# Mutating a minibinder against a TetR family regulator

The binder covers a mostly helical surface of a TetR family transcriptional regulator from Actinomycetes. Methionine, valine, phenylalanine and leucine side chains make much of this patch nonpolar, with polar and charged groups around them. All structures and binding outcomes here come from computation, and none from measurement.

Target sequence: MCADRPYHHGDLRNRLLERAELALREHGVEQLSLRQLARDAGVTHNAPSRHFADKQALLDALAVTGFQRLGAALDAVAGEAEPLPFEGRFRVLARAYLDFALENPALLSLMFARKHSPTGGTEMGAAVMTAFTLPVTLTADAQSRGEIIDGDPLRIGWTVAIALQGLASFVTAGLVGDDGVDALLNETVTNLIHGLHPRP

Starting binder, 82 residues: DDDDEYEEALEELEELASDGDAEEVYEFLSKFDFEELKEILEFAKDPKIKAKLKTPEERRAYVKAVGLIYIFIEYNYGEDFS

The two are predicted to dock like this:
């Protein structure tokens, strides 16, 4: 057993996940190592195997955490946007998604790579639902009130996600300066919303 | 009657979604196959069902339940994977 410290009551699993997220950000998924994470957490090299069977289990857990965090980020802004009409609520959620993507590019990439992992099970499915419930219900609600075109709300969601992911990629690559991000997001959302207007 | 069965399923989903446990919602939807989920979704879109919604809370629960069925179908039975 690594150092016995009774007043350190932290969950080793959560500490390993926090360390894994930092390592992912700094060095990418290929450099993640359970042994290195144990060393960085100050525990024996065997301690992580009690929480993660292998690297794939660690990656699944990290992706689950990512979806839960995305869901929480969207929920955090939804209450403030509730009185707004669809367009305003859509802009607020689009901003929150873009901020998440810009702050967490490696984590987001991992989340999508692991979304359908064979080992993810019910926990992964529930996490994905947590992340996307609010955007999908916003879209479906707007459709039911005739504010946007009919159709599968998930197809609409794909169009929006593609546009926002493209914007995030250009910002991360340095093609859009920090000063231009707000304007370009607003223009992108405006054009998406115009494309969603009902047709007589 | 199939409509009674689907109405009970929709009401239970609305209740589970209101209580906020995402794993319970996922496990509940997992009990239905793809065809059943499509039938529940089509049933939920019946104007008769929308006519029963009298409060904003009932409307929010209904819209959330419909959205959850869409997400579950896409996650488990989506058309394409890149």
């Amino acid at each position: 057993m690594c150092a016995d410290r009774p007043y350190h009551h932290g969950d080793l699993r959560n500490r390993l996940l926090e360390r894994a997220e930092l390592a992912l950000r700094e060095h990418g998924v290929e450099q993640l190592s359970l042994r290195q994470l144990a060393r960085d957490a100050g525990v024996t090299h065997n301690a992580p195997s009690r929480h993660f069977a292998d690297k794939q289990a660690l990656l699944d857990a990290l992706a689950v955490t990512g979806f839960q965090r995305l869901g929480a980020a969207l929920d955090a802004v939804a209450g403030e946007a509730e009185p707004l009409p669809f367009e305003g609520r859509f802009r607020v959620l689009a901003r929150a998604y873009l901020d998440f993507a810009l702050e967490n590019p490696a984590l987001l990439s991992l989340m999508f790579a692991r979304k359908h992992s064979p080992t993810g099970g019910t926990e992964m499915g529930a996490a994905v639902m947590t992340a996307f419930t609010l955007p999908v219900t916003l879209t479906a609600d707007a459709q039911s009130r005739g504010e946007i075109i009919d159709g599968d709300p998930l197809r609409i969601g794909w169009t929006v996600a593609i546009a926002l992911q493209g914007l995030a990629s250009f910002v991360t690559a340095g093609l859009v300066g920090d000063d231009g991000v707000d304007a370009l997001l607003n223009e992108t959302v405006t054009n998406l919303i115009h494309g969603l207007h009902p047709r007589p | 009657d199939d409509d009674d069965e689907y109405e009970e399923a929709l009401e239970e989903l609305e209740e589970l979604a209101s209580d906020g446990d995402a794993e319970e919602v996922y496990e509940f939807l997992s009990k239905f196959d793809f065809e059943e989920l499509k039938e529940i979704l089509e049933f939920a879109k019946d104007p008769k069902i929308k006519a029963k919604l009298k409060t904003p809370e009932e409307r929010r629960a209904y819209v959330k339940a419909v959205g959850l069925i869409y997400i579950f179908i896409e996650y488990n039975y989506g058309e394409d994977f890149s």

Residues numbered above 100 belong to the target, and lower numbers belong to the binder unless marked otherwise. Each round mutates the parent sequence, meaning the best design so far, and is compared with it.

## Round 1: Phe72Tyr

Phe72, in helix 5, only grazes target Met129. Predicted affinity is about the same with tyrosine, so the parent sequence stays. Tyr72 rests against Met129 while Tyr26 loses that contact, possibly an even trade.

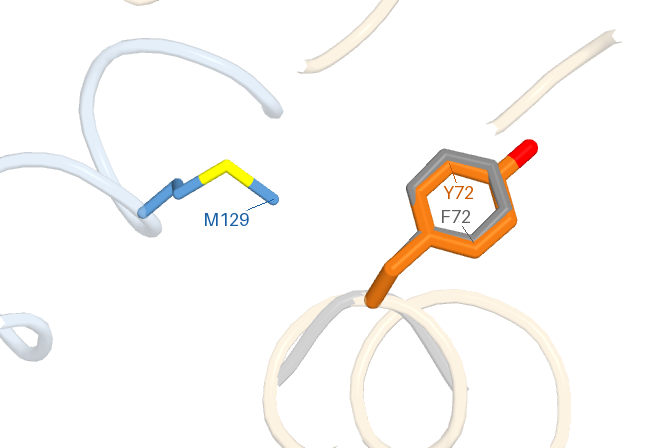
Phe72Tyr beside Met129, with the old side chain gray, the new one orange and target residues blue. Only one of the repeated predictions is pictured each time, with dashes for its possible hydrogen bonds; the text goes by what most predictions agree on, which may be fewer bonds.

## Round 2: Ile71Tyr

Ile71, in helix 5, nestles among target Met129, Phe132, Thr133 and Val136. The mutation is expected to reduce affinity sharply and is dropped. Tyrosine reaches Val128 but loses Thr133 and Val136, suggesting that a long ring with a polar tip fits this largely nonpolar site poorly.

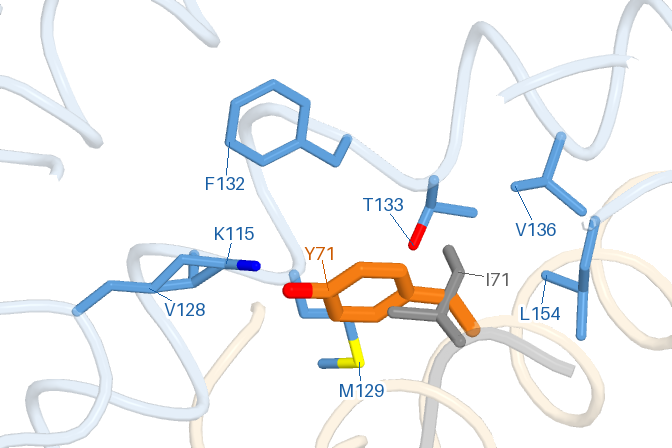
Ile71Tyr among target Val128, Met129, Phe132, Thr133 and Val136.

## Round 3: Leu68Phe

Leu68, in helix 5, lies against target Met129 and Thr133. The variant is predicted to bind about equally well, and leucine stays. Phenylalanine covers the same pair, so the extra bulk seems to add little.

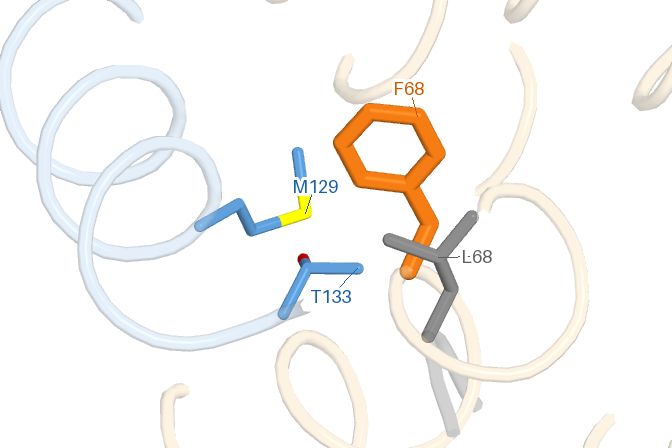
Leu68Phe with target Met129 and Thr133.

## Round 4: Val25Ala

Val25, in helix 2, makes glancing contact with target Met129. Expected affinity hardly moves, and the mutation is set aside. Alanine brushes Met129 too, which suggests a peripheral position.

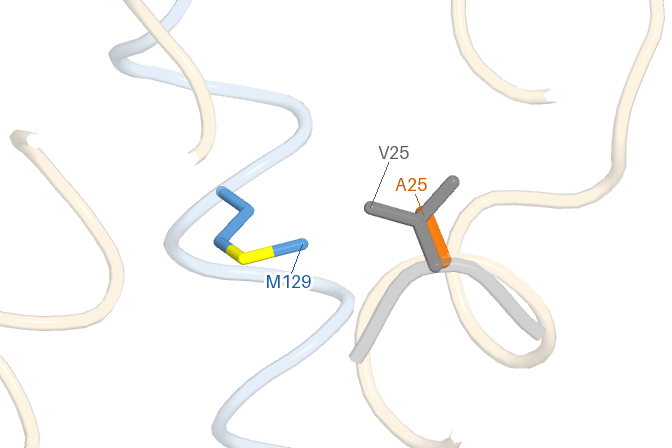
Val25Ala near target Met129.

## Round 5: Tyr26Phe + Gly67Asn

Tyr26, in helix 2, spans target Thr122, Gly125, Ala126 and Met129, while Gly67, in helix 5, skims Val136 and Thr137. The pair is predicted to bind far worse and is discarded.

Phe26 loses Ala126, Asn67 presses on Val136, and Val63 leaves Asp141. Asparagine may crowd closely approaching helices, or the tyrosine hydroxyl may matter; this round cannot separate the two.

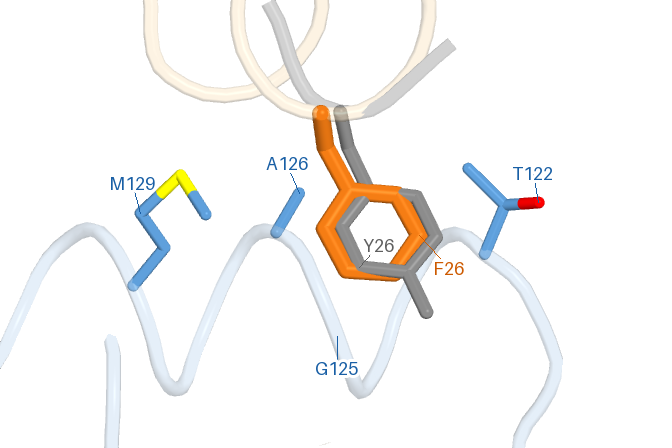
Tyr26Phe with target Thr122, Gly125, Ala126 and Met129.

## Round 6: Glu23Val + Lys45Arg + Phe81Tyr + Ser82Asn

Glu23, in helix 2, touches target Ala126 and sits near the similarly charged Glu123. Lys45 in helix 3, Phe81 in helix 5 and the terminal Ser82 have no lasting target contacts. Together the mutations are expected to enhance affinity, and all four enter the parent sequence.

Val23 removes the close pairing of negative charges, and Tyr81 hydrogen bonds to Asp152 while leaning on Leu154. Arg45 lightly meets the surface around Gln143, and Asn82 finds no steady partner. Reduced repulsion and the new hydrogen bond are plausible causes, though neither is tested alone.

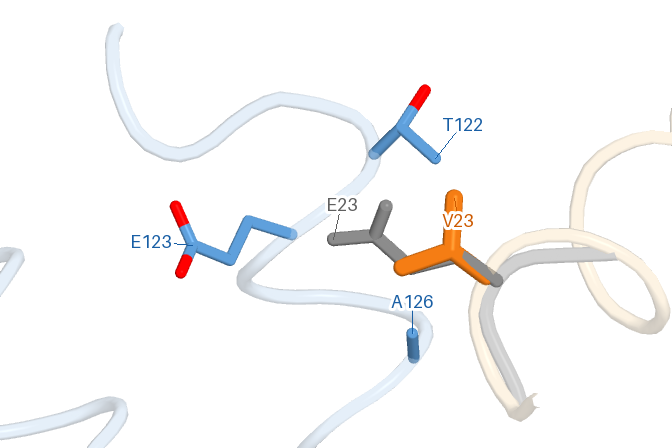
Glu23Val near target Thr122, Glu123 and Ala126.

## Round 7: Glu15Ala

Glu15, in helix 1, has no regular partner on the target. Predicted binding is essentially unchanged, and the parent sequence stands. Alanine has no partner either, as fits a position outside the interface.

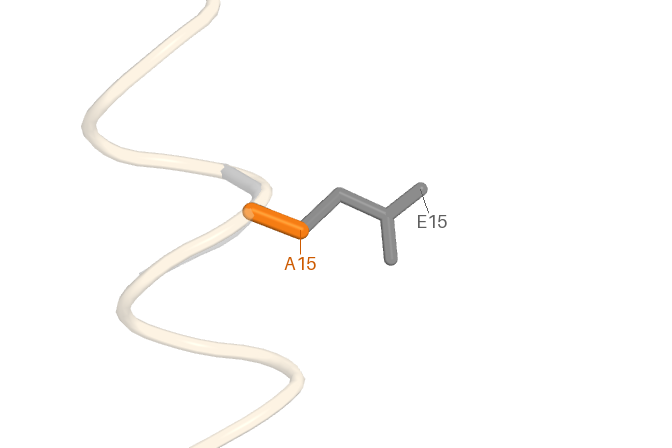
Glu15Ala, with no target residue close enough to draw.

## Round 8: Val66Gln + Glu74Phe

In helix 5, Val66 lacks a stable target contact, while Glu74 touches Leu154 and Trp158 and hydrogen bonds to the latter. This pair leaves expected affinity about level and is not kept.

Gln66 grazes Ala140. Phe74 retains both neighbours without the hydrogen bond, so nonpolar contact may compensate for it.

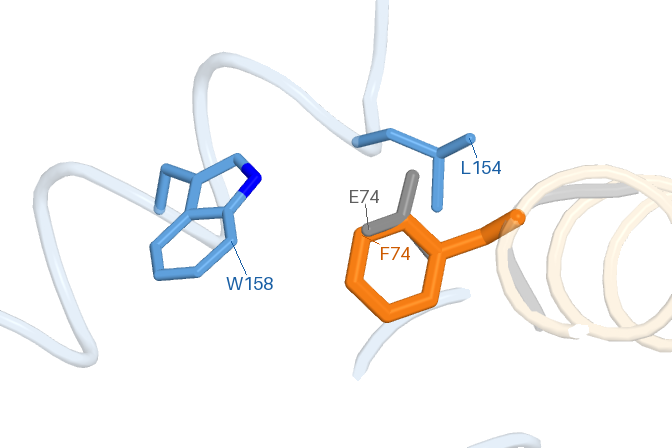
Glu74Phe beside target Leu154 and Trp158.

## Round 9: Tyr26Trp + Lys64Leu + Glu74Tyr + Tyr75Lys

Tyr26 covers the target helix around Ala126, Lys64 in helix 5 skims Thr133 and Thr137, and Glu74 meets Leu154 and Trp158. Neighbouring Tyr75 touches Gly125 and Val128 and hydrogen bonds with His116 and the Lys115 backbone. The combination is predicted to bind worse and is dropped.

Leu64 settles on Thr137, Tyr74 bonds to Lys115 instead of Trp158, and Lys75 preserves both of its position's hydrogen bonds. However, Trp26 loses Ala126 and Tyr81 loses its bond to Asp152. Such losses may outweigh the gains, but no single mutation can be blamed.

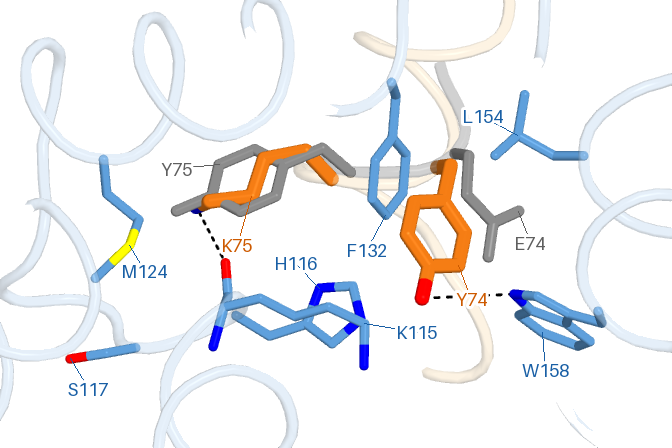
Tyr75Lys + Glu74Tyr with target Lys115, His116, Met124, Phe132, Leu154 and Trp158.

## Round 10: Asp1Pro

Asp1 opens the binder in a loop with no persistent target contact. No real change in affinity is predicted, so aspartate stays. Proline likewise engages nothing on the target.

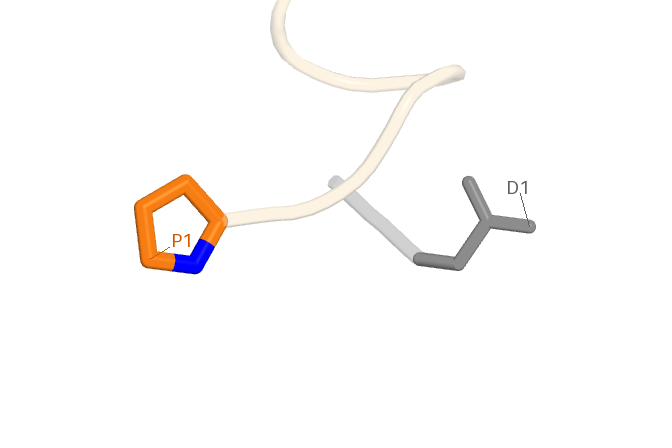
Asp1Pro, with the old binder laid onto the new pose and no target residue near enough to draw.

## Round 11: Leu68Ser

In the current parent sequence, Leu68 rests on target Thr133. Serine is predicted to bind comparably and is not adopted. It only brushes Met129 and Thr133; with round 3, this suggests that side chain size matters little here.

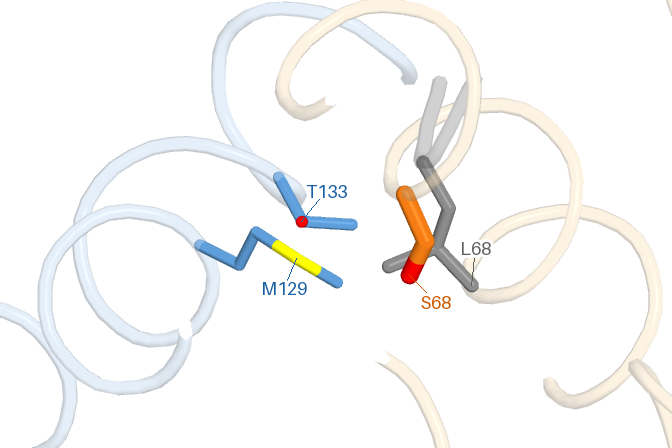
Leu68Ser near target Met129 and Thr133.

## Round 12: Arg59Lys + Arg60Leu + Glu74Asp + Tyr75Trp

All four sit in helix 5. Arg59 forms a salt bridge with Asp141 and a hydrogen bond to Ser144, close to the positive Arg145. Arg60 grazes target Glu82, Glu74 bonds to Trp158, and Tyr75 bonds to Lys115 and His116. Expected affinity stays roughly constant, and the parent sequence is retained.

Lys59 disengages and Leu60 skims Thr137. Asp74 gains a salt bridge with Lys115, while Trp75 gives up the hydrogen bonds but reaches target Phe67 and Arg114. Gains and losses may cancel.

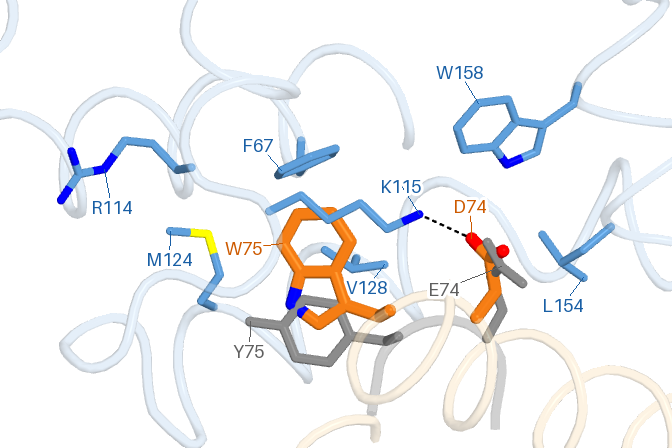
Tyr75Trp + Glu74Asp with target Phe67, Arg114, Lys115, Met124, Val128 and Leu154.

## Round 13: Tyr26Gln + Arg45Phe

Tyr26 lies across target Thr122, Gly125, Ala126 and Met129, and Arg45 lightly contacts the area around Gln143 and Pro153. These mutations are expected to reduce affinity and are discarded.

Gln26 keeps only Gly125 and Ala126, and Phe45 has no steady partner. Lost coverage of Met129 is a possible cause, although either mutation could contribute.

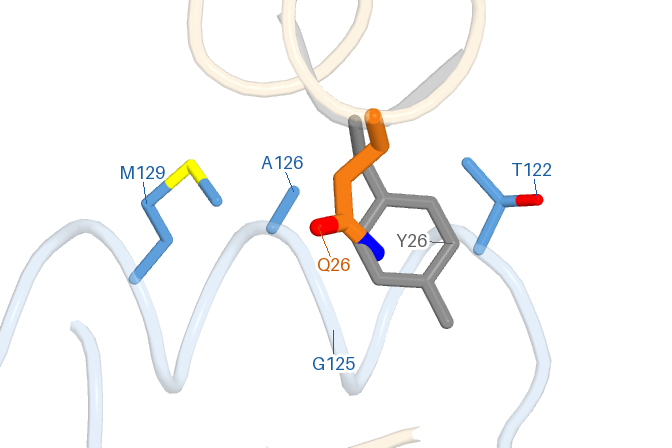
Tyr26Gln with target Thr122, Gly125, Ala126 and Met129.

## Round 14: Lys50Ile + Gly78Phe

Lys50, in helix 4, rests on target Ser144, while Gly78, in helix 5, makes no consistent contact. The variant is predicted to bind better and becomes the parent sequence.

Ile50 only grazes Ser144, but Phe78 lies against Trp158, and Arg45 gains a hydrogen bond to Gln143. The added ring probably buries more of the tryptophan, though its effect is not isolated from that of Ile50.

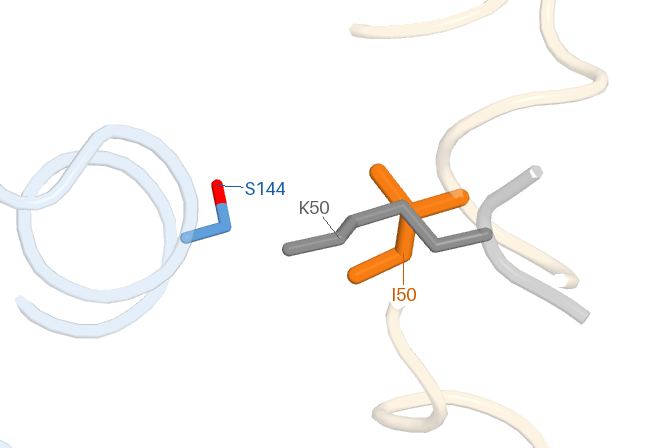
Lys50Ile beside target Ser144.

## Round 15: Gly67Ala + Glu74Gly

Gly67 skims target Thr133, Val136 and Thr137, and Glu74 engages Leu154 and Trp158. Worse binding is predicted, so neither mutation carries forward.

Ala67 presses on Val136 and Thr137, Gly74 loses Trp158, and Tyr70 slips off Val136 and Leu154. Crowding at position 67 would fit round 5, while glycine at 74 removes contact surface and may loosen the helix.

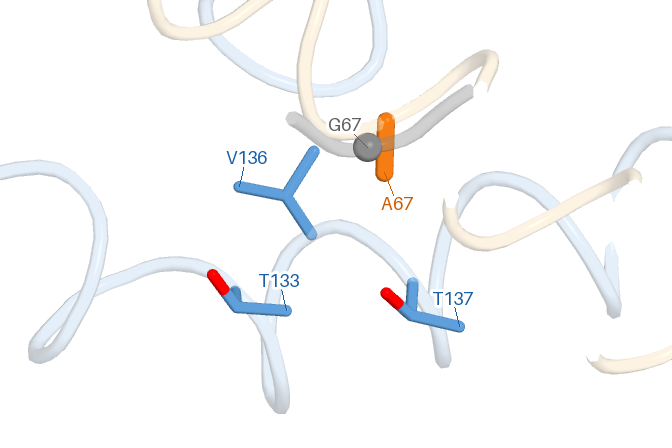
Gly67Ala facing target Thr133, Val136 and Thr137.

## Round 16: Val63Phe

Val63, in helix 5, touches target Thr137, Ala140 and Asp141. This single mutation is expected to enhance affinity and joins the parent sequence.

Phe63 keeps Ala140 and Asp141, extends to Ser144 and forms a backbone hydrogen bond with Thr137. Leu68 also gains Met129, and Ile71 gains Val128. The larger ring likely covers this surface more fully and may help seat the helix.

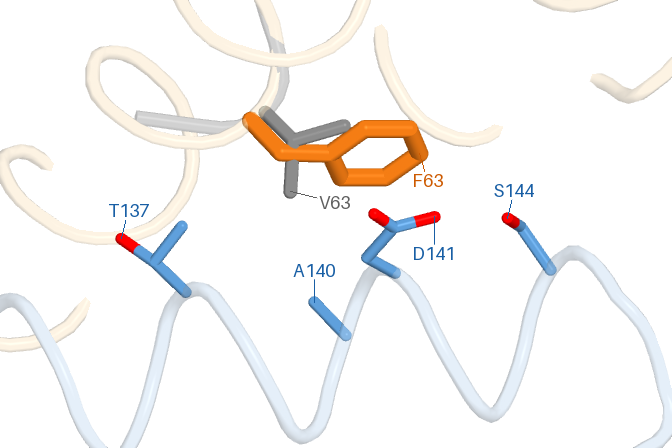
Val63Phe with target Thr137, Ala140, Asp141 and Ser144.

## Round 17: Leu68Phe + Glu74Asp

Leu68 contacts target Met129 and Thr133, while Glu74 touches Leu154 and hydrogen bonds to Trp158. Predicted affinity is much the same, and the parent sequence stays. Both replacements reproduce those contacts, which probably explains the tie.

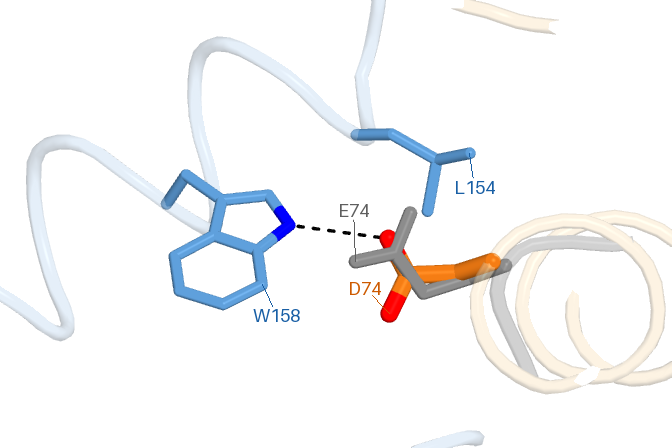
Glu74Asp beside target Leu154 and Trp158.

## The resulting design and what the target favors

The best design comes from round 16 and carries Glu23Val + Lys45Arg + Lys50Ile + Val63Phe + Gly78Phe + Phe81Tyr + Ser82Asn. It is predicted to bind far better than the start.

Final sequence: DDDDEYEEALEELEELASDGDAVEVYEFLSKFDFEELKEILEFARDPKIIAKLKTPEERRAYFKAVGLIYIFIEYNYFEDYN

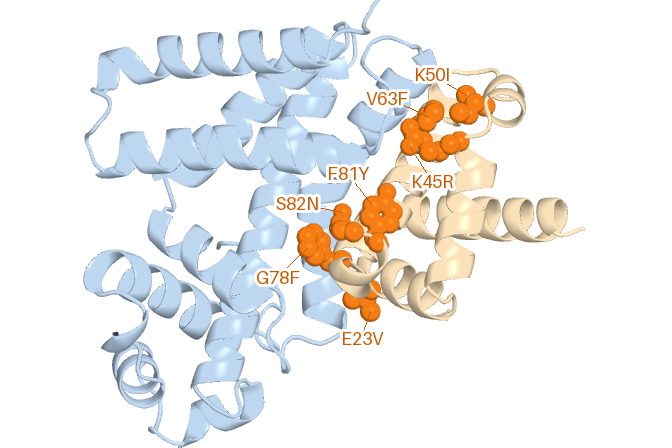
The final complex, with the target pale blue, the binder pale orange and side chains that differ from the start as orange spheres.

The predictions favor an interface carried by helix 5, with branched, nonpolar Ile71 against target Met129, Phe132 and Val136. Aromatic residues surround it: Phe63 on Ala140, Tyr70 on Pro153 and Leu154, Tyr75 at Lys115 and His116, Phe78 on Trp158, Tyr81 bonded to Asp152 and, from helix 2, Tyr26 across Gly125 and Ala126. At the rim, the favored design pairs Arg45 with Gln143 and Arg59 with Asp141, and leaves position 23 uncharged near Glu123. Among the retained mutations, only Val63Phe shows its predicted benefit alone.

Position 68 accepts varied sizes, and position 74 tolerates acidic residues or phenylalanine in the combinations tried. The predictions argue most directly against tyrosine at 71. They also disfavor replacing Tyr26, enlarging Gly67 or removing the side chain at 74, although those warnings rest on combined mutations.